Scientist: The target is an Acetobacter DUF4142 domain-containing protein: MNIVKKITTAAILGGLTACAMSPPPAPPTPPAPPSLSAADTTFVQTVAEANLTEVALGKIALTNAGTSGVKSFAQHAISEHTSAENRLTTIASAHGITLPTAPNEDDQKTITTLGGIKGAKFDKAYIANAIESHTNAVKLAGDEADTTSDADLKSFATDFQKIAQAHLEAAEALKNHKGHPSVYRGKRHVHAH

The starting minibinder is: MKPPAPIMLDVLRDEAQDFAEDYRDLRRAAERRGGPMSAENRENLLEFARSIAETAAKYTGIPPEDQALFRRVEELAAEVRAES

Here is the predicted structure of the unmutated complex.
């Protein structure tokens, strides 16, 4: 963003008394924000990678999940982690931090594994992973909110902790719904072509 | 107690609907076989109903239409318990 702009003339000095108005001086450049700590930088990059992973897993769940509850969870995961990532991108940009553009190797293995299963098997694995990842996210975001000196990052971490907690509670509720007991164990063929 | 986050309310609503669908499917399958629902299927439905009820009970401010869905789950669970 260009925050420095040529200021129009001293037209305020009386436009008709001068054939051309000189632009006023550019406003001072705002001071650069303080550098983030190494811990803050690690938090930003870790959460950015987690958001990419949760969006990727959620998109798979829209196809592979066996129940409406898991699909609703996935829709919220996609929407809310996308919004969190957009907000985090603004913070990272202000501090010159490069964000990951793809899930890390371990998370890519999880994505590949879940992409290869459907129905009750998918639901069980997806929800188990969601409980683990969001348990970790609640702790990570809480610790960051408590320790960071950056006001924008503190606000983000506080809000992200609330999102992660809500997701964790929803995933825990879904843990008890293992899908249709007889339907998931057999083929779902209501009509032959 | 707090109101449910939107994700929780949507999940509970869909679980109540999934329960009702599970109940109907398992009931129809038992009727086609000419016998009662299996003990395993009854136990799974009752565990699912209990999970929905226990989760919903943690929250205030659940809309009346969603409360009605949760009451329907309990009505169907009562029918499952009564099956011989």
């Amino acid at each position: 963003m260009n925050i420095v702009k040529k200021i129009t003339t001293a037209a305020i000095l009386g436009g008709l008394t001068a054939c051309a108005m000189s632009p006023p001086p550019a406003p001072p450049t705002p001071p650069a924000p303080p550098s983030l700590s190494a811990a803050d930088t690690t938090f930003v990059q870790t959460v950015a990678e987690a958001n990419l992973t949760e969006v990727a897993l959620g998109k798979i769940a829209l196809t592979n999940a066996g129940t409406s509850g898991v699909k609703s969870f996935a829709q919220h995961a996609i929407s809310e982690h996308t919004s969190a990532e957009n907000r985090l991108t603004t913070i990272a940009s202000a501090h010159g931090i490069t964000l990951p553009t793809a899930p890390n190797e371990d998370d890519q293995k999880t994505i590949t594994t879940l992409g290869g299963i459907k129905g009750a098997k998918f639901d069980k694995a997806y929800i188990a992973n969601a409980i683990e990842s969001h348990t970790n996210a609640v702790k990570l975001a809480g610790d960051e909110a408590d320790t960071t000196s950056d006001a924008d990052l503190k606000s983000f971490a506080t809000d992200f902790q609330k999102i992660a907690q809500a997701h964790l509670e929803a995933a825990e509720a879904l843990k008890n719904h293992k899908g249709h007991p007889s339907v998931y164990r057999g083929k779902r063929h209501v009509h032959a072509h | 107690m707090k109101p449910p986050a939107p994700i929780m309310l949507d999940v509970l609503r869909d679980e109540a609907q999934d329960f009702a669908e599970d109940y109907r499917d398992l009931r129809r399958a038992a009727e086609r076989r000419g016998g009662p629902m299996s003990a395993e299927n009854r136990e799974n439905l009752l565990e699912f109903a209990r999970s929905i009820a226990e989760t919903a009970a943690k929250y205030t401010g659940i809309p009346p239409e969603d409360q009605a869905l949760f009451r329907r789950v309990e009505e169907l669970a009562a029918e499952v318990r009564a099956e011989s």

All structures and binding outcomes here are computed, not measured.

The first variant is I7N/M8L, in the binder's first helix. I7 nestles among target F73, H76, A166, H167 and A170, while M8 lies against target E169, A170 and A173. Does it retain less affinity than the start?

Colleague: Yes, far less is predicted, so the start remains our template, the best design so far. N7 keeps target H76 and A166, hydrogen-bonding to the latter's backbone, and L8 reaches only target A170. Lost nonpolar contact probably hurts, though either mutation could be responsible.

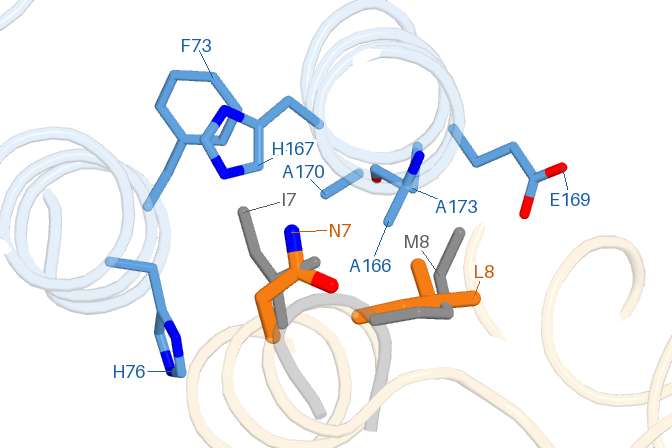
I7N/M8L near target F73, H76 and A170, with old side chains gray, new ones orange and target residues blue. Here and below, any dashes link polar atoms that lie close in one sampled model; some don't hold up in repeat predictions, and the text doesn't count them.

Scientist: Further along that helix, V11 touches target F73 and L174, and E15 also meets L174. Does V11T/E15W improve or spoil binding?

Colleague: It spoils predicted binding badly and is dropped. W15 spreads over target A173, L174 and H177, but T11 loses target F73, and binder D18 loses its hydrogen bonds to the target backbone. Threonine's polarity or tryptophan's bulk may disturb the fit.

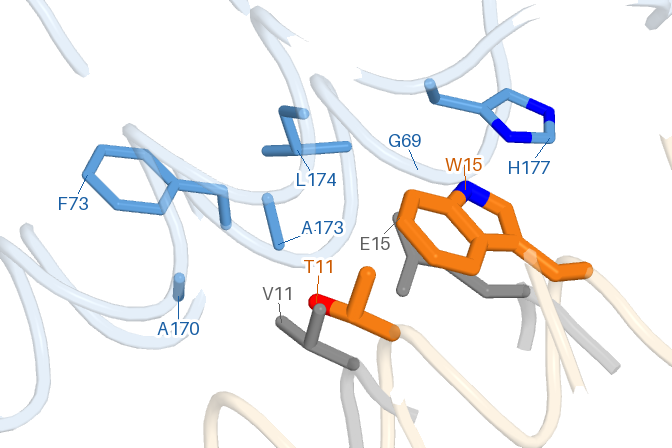
V11T/E15W beside target F73, A173, L174 and H177.

Scientist: Binder K2, in the opening loop, forms a salt bridge with target E169, and P6, in the first helix, grazes target H76. What does K2R/P6W do to affinity?

Colleague: It sharply reduces predicted affinity, so the template stands. The binder sits differently, with W6 against target F73 and H76 and R2 lacking a lasting partner. The large ring may force that rearrangement.

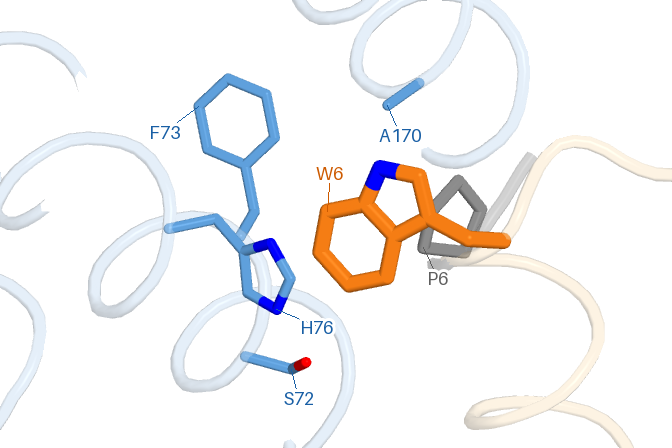
P6W near target F73 and H76, with the old binder laid onto the new pose.

Scientist: E21, in the binder's first helix, has no stable contact. What does E21Y do to the strength of the complex?

Colleague: Nothing notable is predicted, and it isn't kept. Y21 reaches target H191, near the chain's end, but that extra contact apparently adds little.

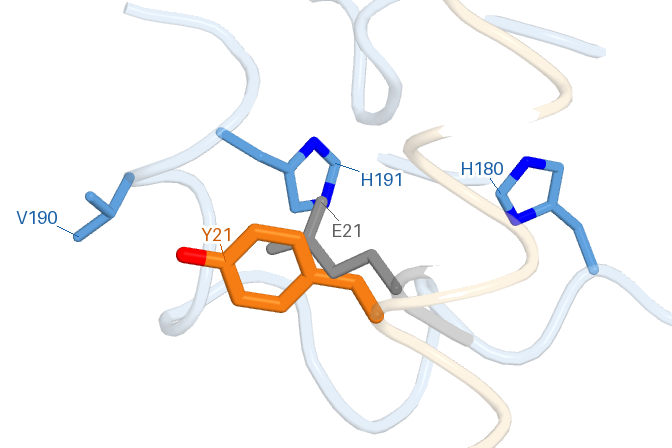
E21Y with target H180, V190 and H191.

Scientist: In the same helix, D10 hydrogen-bonds to target H76 and D22 to target H180. Is D10H/D22L bad news for binding?

Colleague: Yes, predicted binding suffers, and both are discarded. H10 still bonds to target H76, while L22 trades its hydrogen bond for contact with target P181 as the binder shifts. Losing that polar partner may be the cost, but neither mutation is isolated.

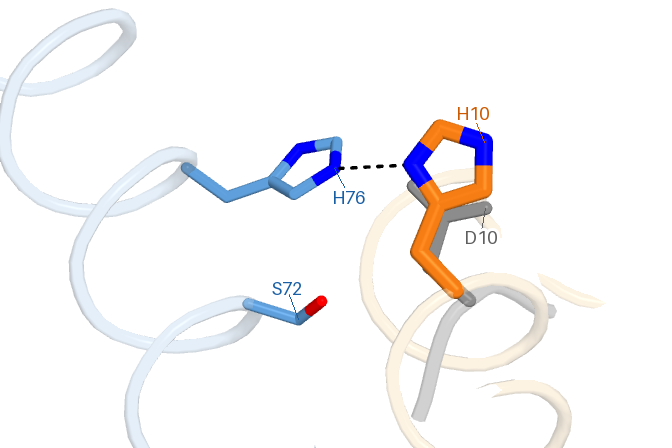
D10H beside target S72 and H76.

Scientist: K2R/E21Q changes the binder lysine paired with target E169 and the unengaged binder E21. Does it retain less affinity than the template?

Colleague: No, predicted affinity is about the same, and the template stays. R2 preserves the salt bridge, and Q21 finds no partner. Since arginine is tolerated here, P6W becomes the likelier cause of the K2R/P6W loss.

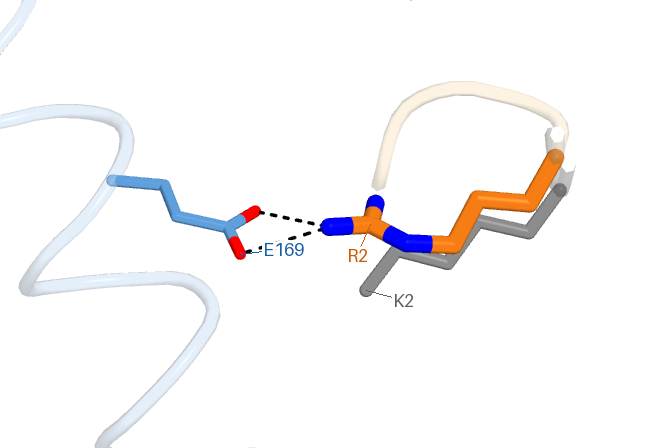
K2R with target E169.

Scientist: I7Y alters only the binder isoleucine surrounded by target F73, H76, A166, H167 and A170. Does that improve binding or spoil it?

Colleague: It greatly harms predicted binding and is rejected. The binder cannot be placed reliably, so its new contacts are unknown. A pocket that suits isoleucine may be too tight for tyrosine's ring.

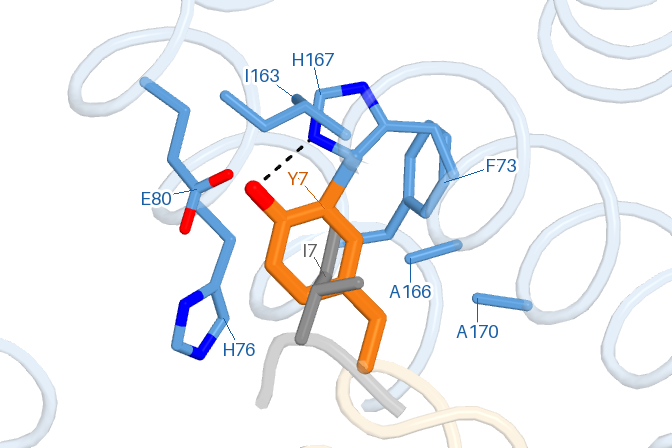
I7Y among target F73, H76, A166, H167 and A170.

Scientist: In the binder's second helix, E47 has no regular partner. What does E47F do to affinity for the target?

Colleague: Predicted affinity hardly moves, so it isn't adopted. F47 only brushes target N176, H177 and G179, and in the shifted pose binder D18 loses its bond to the backbone of target G69. The ring probably buries too little surface to help.

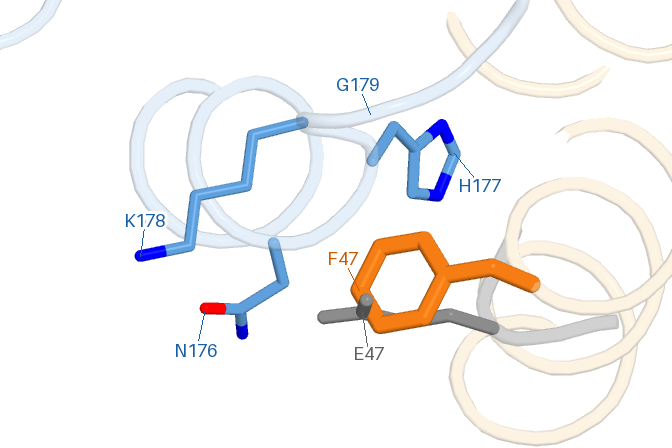
E47F near target N176, H177, K178 and G179.

Scientist: K2H replaces the binder lysine that bridges to target E169. What does it do to the strength of the complex?

Colleague: Nothing notable in the prediction, and K2 stays. H2 makes no lasting contact, the binder shifts, and its D18 again lets go of target G69. That salt bridge seems dispensable, perhaps because water competes for exposed charges.

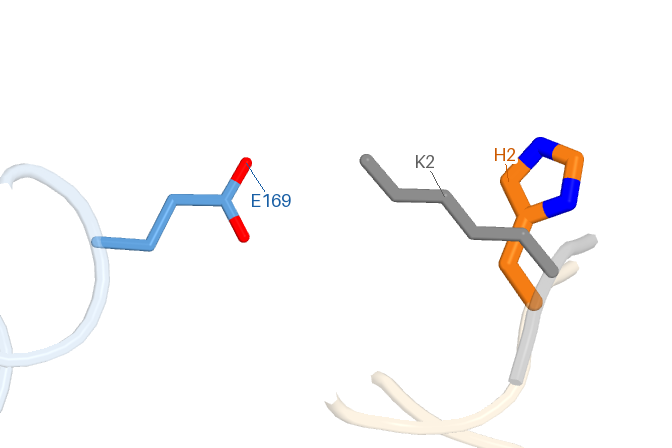
K2H with target E169.

Scientist: Binder D18, in the first helix, hydrogen-bonds to the backbone of target S68 and G69 and touches H177. Binder Y59, in a loop, bonds to target E169. Is D18H/Y59F bad news?

Colleague: Yes, modelled binding weakens, so neither is kept. H18 rests against target T67 without the backbone bonds, and F59, lacking the hydroxyl, only skims target E169. Aspartate suits the exposed backbone amides at a helix's start, which may explain the loss, though Y59F could contribute.

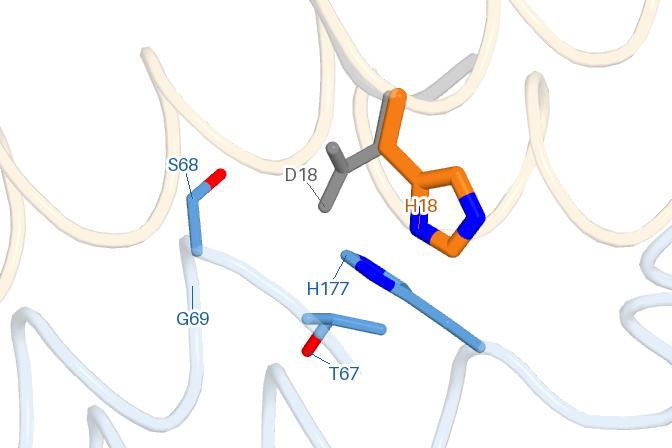
D18H near target T67, S68, G69 and H177.

Scientist: D14, in the binder's first helix, touches target S68 and hydrogen-bonds to S72. Does D14A retain less affinity than the template?

Colleague: No, it is predicted to hold more, and it becomes the template. A14 still touches target S68. The binder shifts, so its D10 backbone bonds to target S72, D10 leans on target H76, and binder N44 meets target G179. Removing a charge that is costly to strip of water may let the helix settle better.

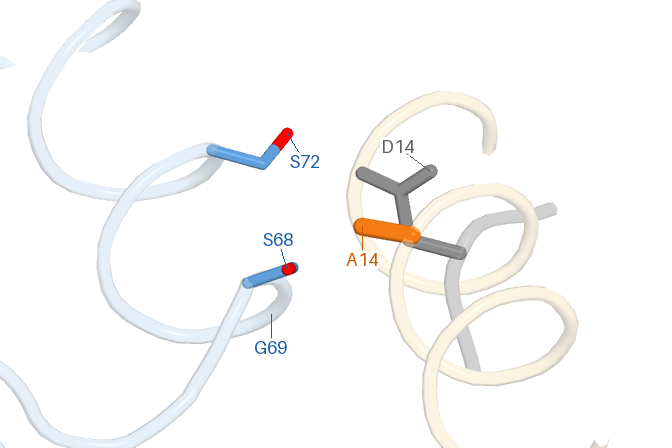
D14A beside target S68, G69 and S72.

Scientist: In this template, binder V11 contacts target F73 and L174, and binder D18 bonds to target S68 and H180. Does V11A/D18I improve or spoil binding?

Colleague: It severely spoils predicted binding and is dropped. A11 loses target F73, and I18 touches target H180 without any hydrogen bonds. The new bond from binder D10 to target S72 also goes. Both sites figure in earlier losses, suggesting that valine's reach and aspartate's polarity matter, but neither is changed alone.

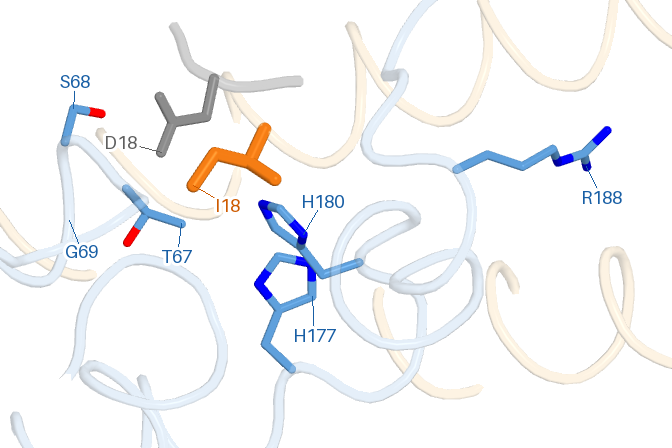
D18I near target S68, G69, H177 and H180.

Scientist: In the second helix, binder E47 now touches target K178. Binder F48 shares a backbone hydrogen bond with that lysine and lies along target G179, H180 and P181. What does E47L/F48Y do to affinity?

Colleague: It leaves predicted affinity about level, and the template holds. L47 and Y48 preserve those contacts, and Y48 adds target H177 and a hydrogen bond to H180. That bond may merely replace one with water.

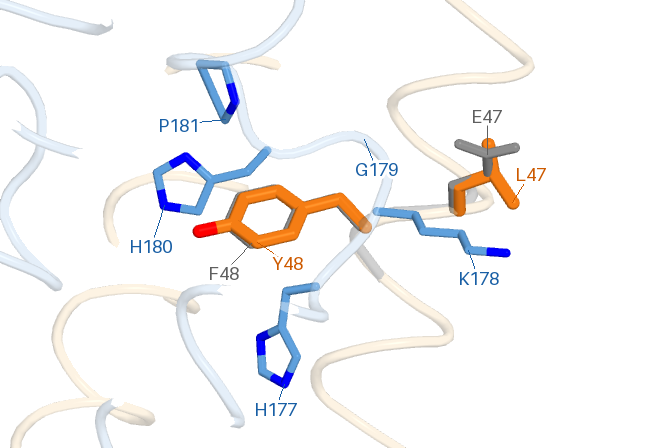
E47L/F48Y along target H177, K178, G179, H180 and P181.

Scientist: I7S puts a small polar residue where the binder meets target F73, H76, A166, H167 and A170. What happens to the strength of the complex?

Colleague: It is predicted to weaken, so I7 stays. S7 touches only target H76. Binder D25 gains a salt bridge with target R188 and binder N44 reaches target Y184, without making up the loss. Together with the asparagine and tyrosine variants, this suggests the pocket wants a medium-sized hydrophobic group.

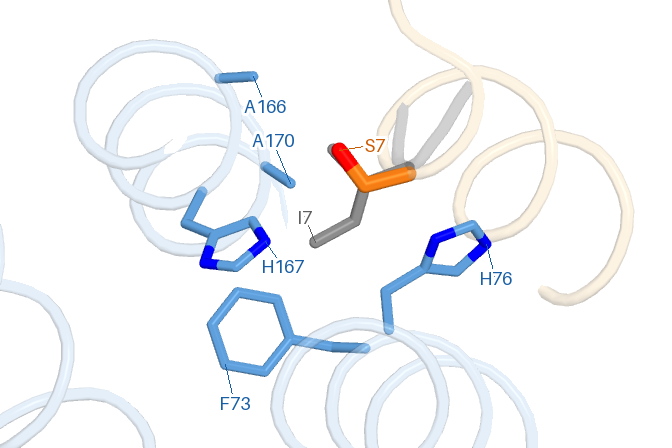
I7S among target F73, H76, A166, H167 and A170.

Scientist: Binder A29, in the first helix, has no steady partner. S51, in the second, touches target H177 and bonds to the backbone of K178. Is A29R/S51G bad news for binding?

Colleague: No, good news: predicted binding rises, and this becomes the template. G51 bonds through its backbone to target H177, while R29 stays unengaged. The pose shifts, bringing binder V11, D18 and F48 against target S72, T67 and K178 respectively, while the binder's K2 salt bridge and F48 backbone bond disappear. Glycine may allow a closer approach, but an indirect effect of R29 is possible.

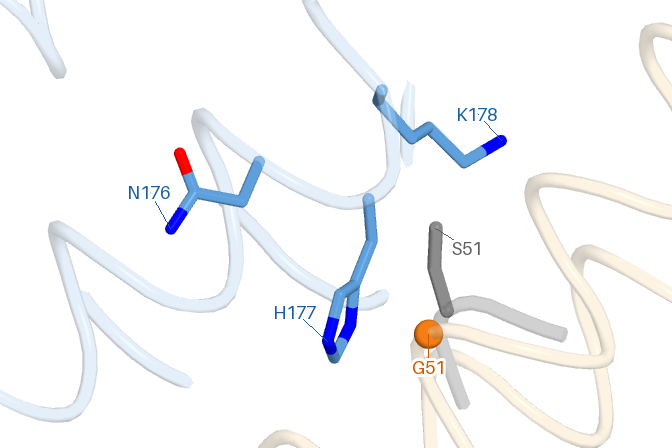
S51G beside target N176, H177 and K178.

Scientist: Binder A14 sits against target S68, and binder E21 now grazes target R188. Does A14R/E21H retain less affinity than the template?

Colleague: No, about the same is predicted, and it isn't carried forward. R14 keeps target S68, H21 has no stable contact, and a shift trades some contacts for others. Tolerance of arginine suggests that D14A helps by removing the acid rather than by saving space.

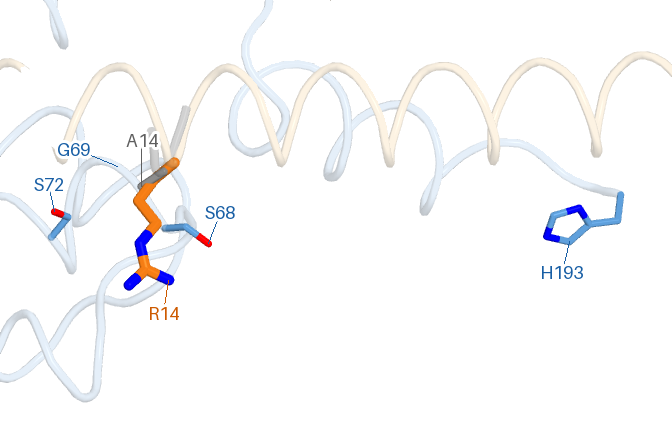
A14R near target S68, G69, S72 and H193.

Scientist: Binder E47 now just skims target H180. Does E47L on its own tend to improve or spoil binding?

Colleague: It seems to do neither in the prediction, so E47 remains. L47 makes no lasting contact, consistent with a peripheral position where side-chain chemistry matters little.

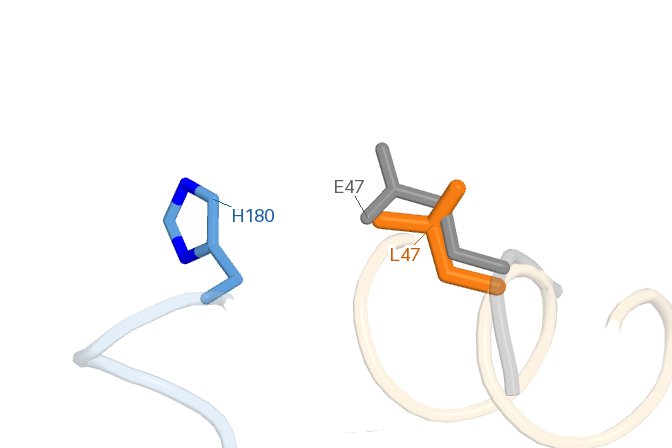
E47L with target H180.

Scientist: Binder M8 lies against target E169, A170 and A173. What does M8H do to affinity?

Colleague: It leaves computed affinity essentially alone, and M8 stays. H8 touches target A166 and E169, hydrogen-bonding to E169 and the A166 backbone, while binder F48 loses target K178. Polar bonds may compensate for lost nonpolar contact. This tolerance hints that I7N is the costlier half of I7N/M8L, although leucine is never tried alone.

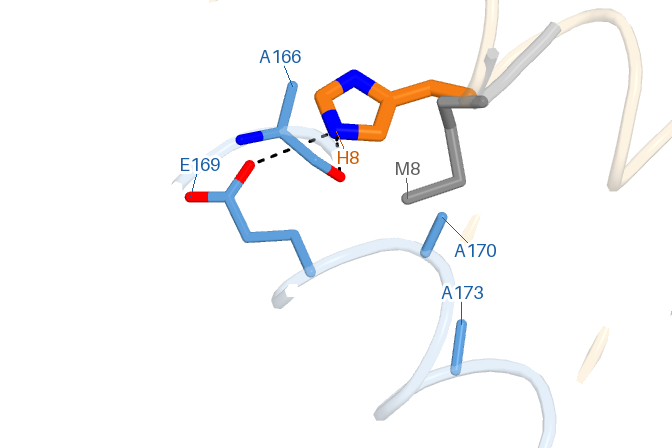
M8H beside target A166, E169, A170 and A173.

Scientist: Which design is best overall?

Colleague: D14A/A29R/S51G is predicted to bind far better than the start, with a confidently modelled interface. Its sequence is: MKPPAPIMLDVLRAEAQDFAEDYRDLRRRAERRGGPMSAENRENLLEFARGIAETAAKYTGIPPEDQALFRRVEELAAEVRAES

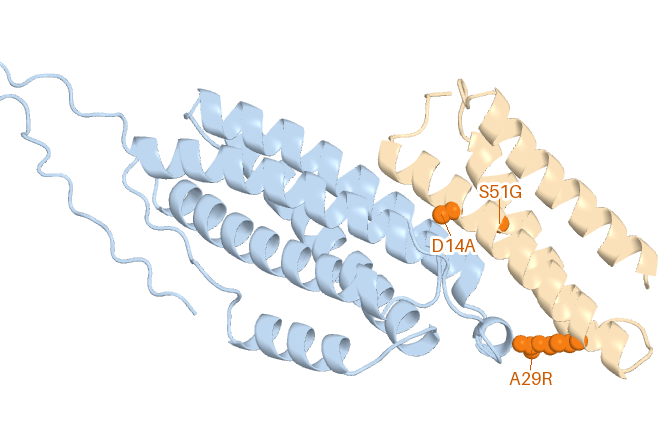
The final complex, with the target pale blue, the binder pale orange and side chains that differ from the start as orange spheres.

Scientist: What does this target want from a binder?

Colleague: The predictions favor a medium-sized hydrophobic anchor at binder position 7, with isoleucine filling the pocket around target F73, H76 and A170. They also appear to favor binder V11 against target F73 and L174, and binder D18 bonding to the backbone of target S68 and G69, though that evidence comes from paired mutations.

At binder position 14, alanine is favored over aspartate, and arginine seems tolerated. Glycine at 51, facing target H177, is favored in combination with R29. Binder E15, F48 and T55 also gather around that histidine. Polar contacts complete the modelled interface: binder D10 with target S72 and H76, binder D22 with target K178, K187 and R188, and binder N44 with target H180 and S182.

Binder position 8 accepts methionine or histidine, and the changes at 2, 21 and 47 bring no predicted gain. The predictions argue against small polar or large aromatic residues at 7 and, less certainly, against tryptophan at 6 or 15, smaller or more polar residues at 11, and giving up the aspartates at 18 and 22.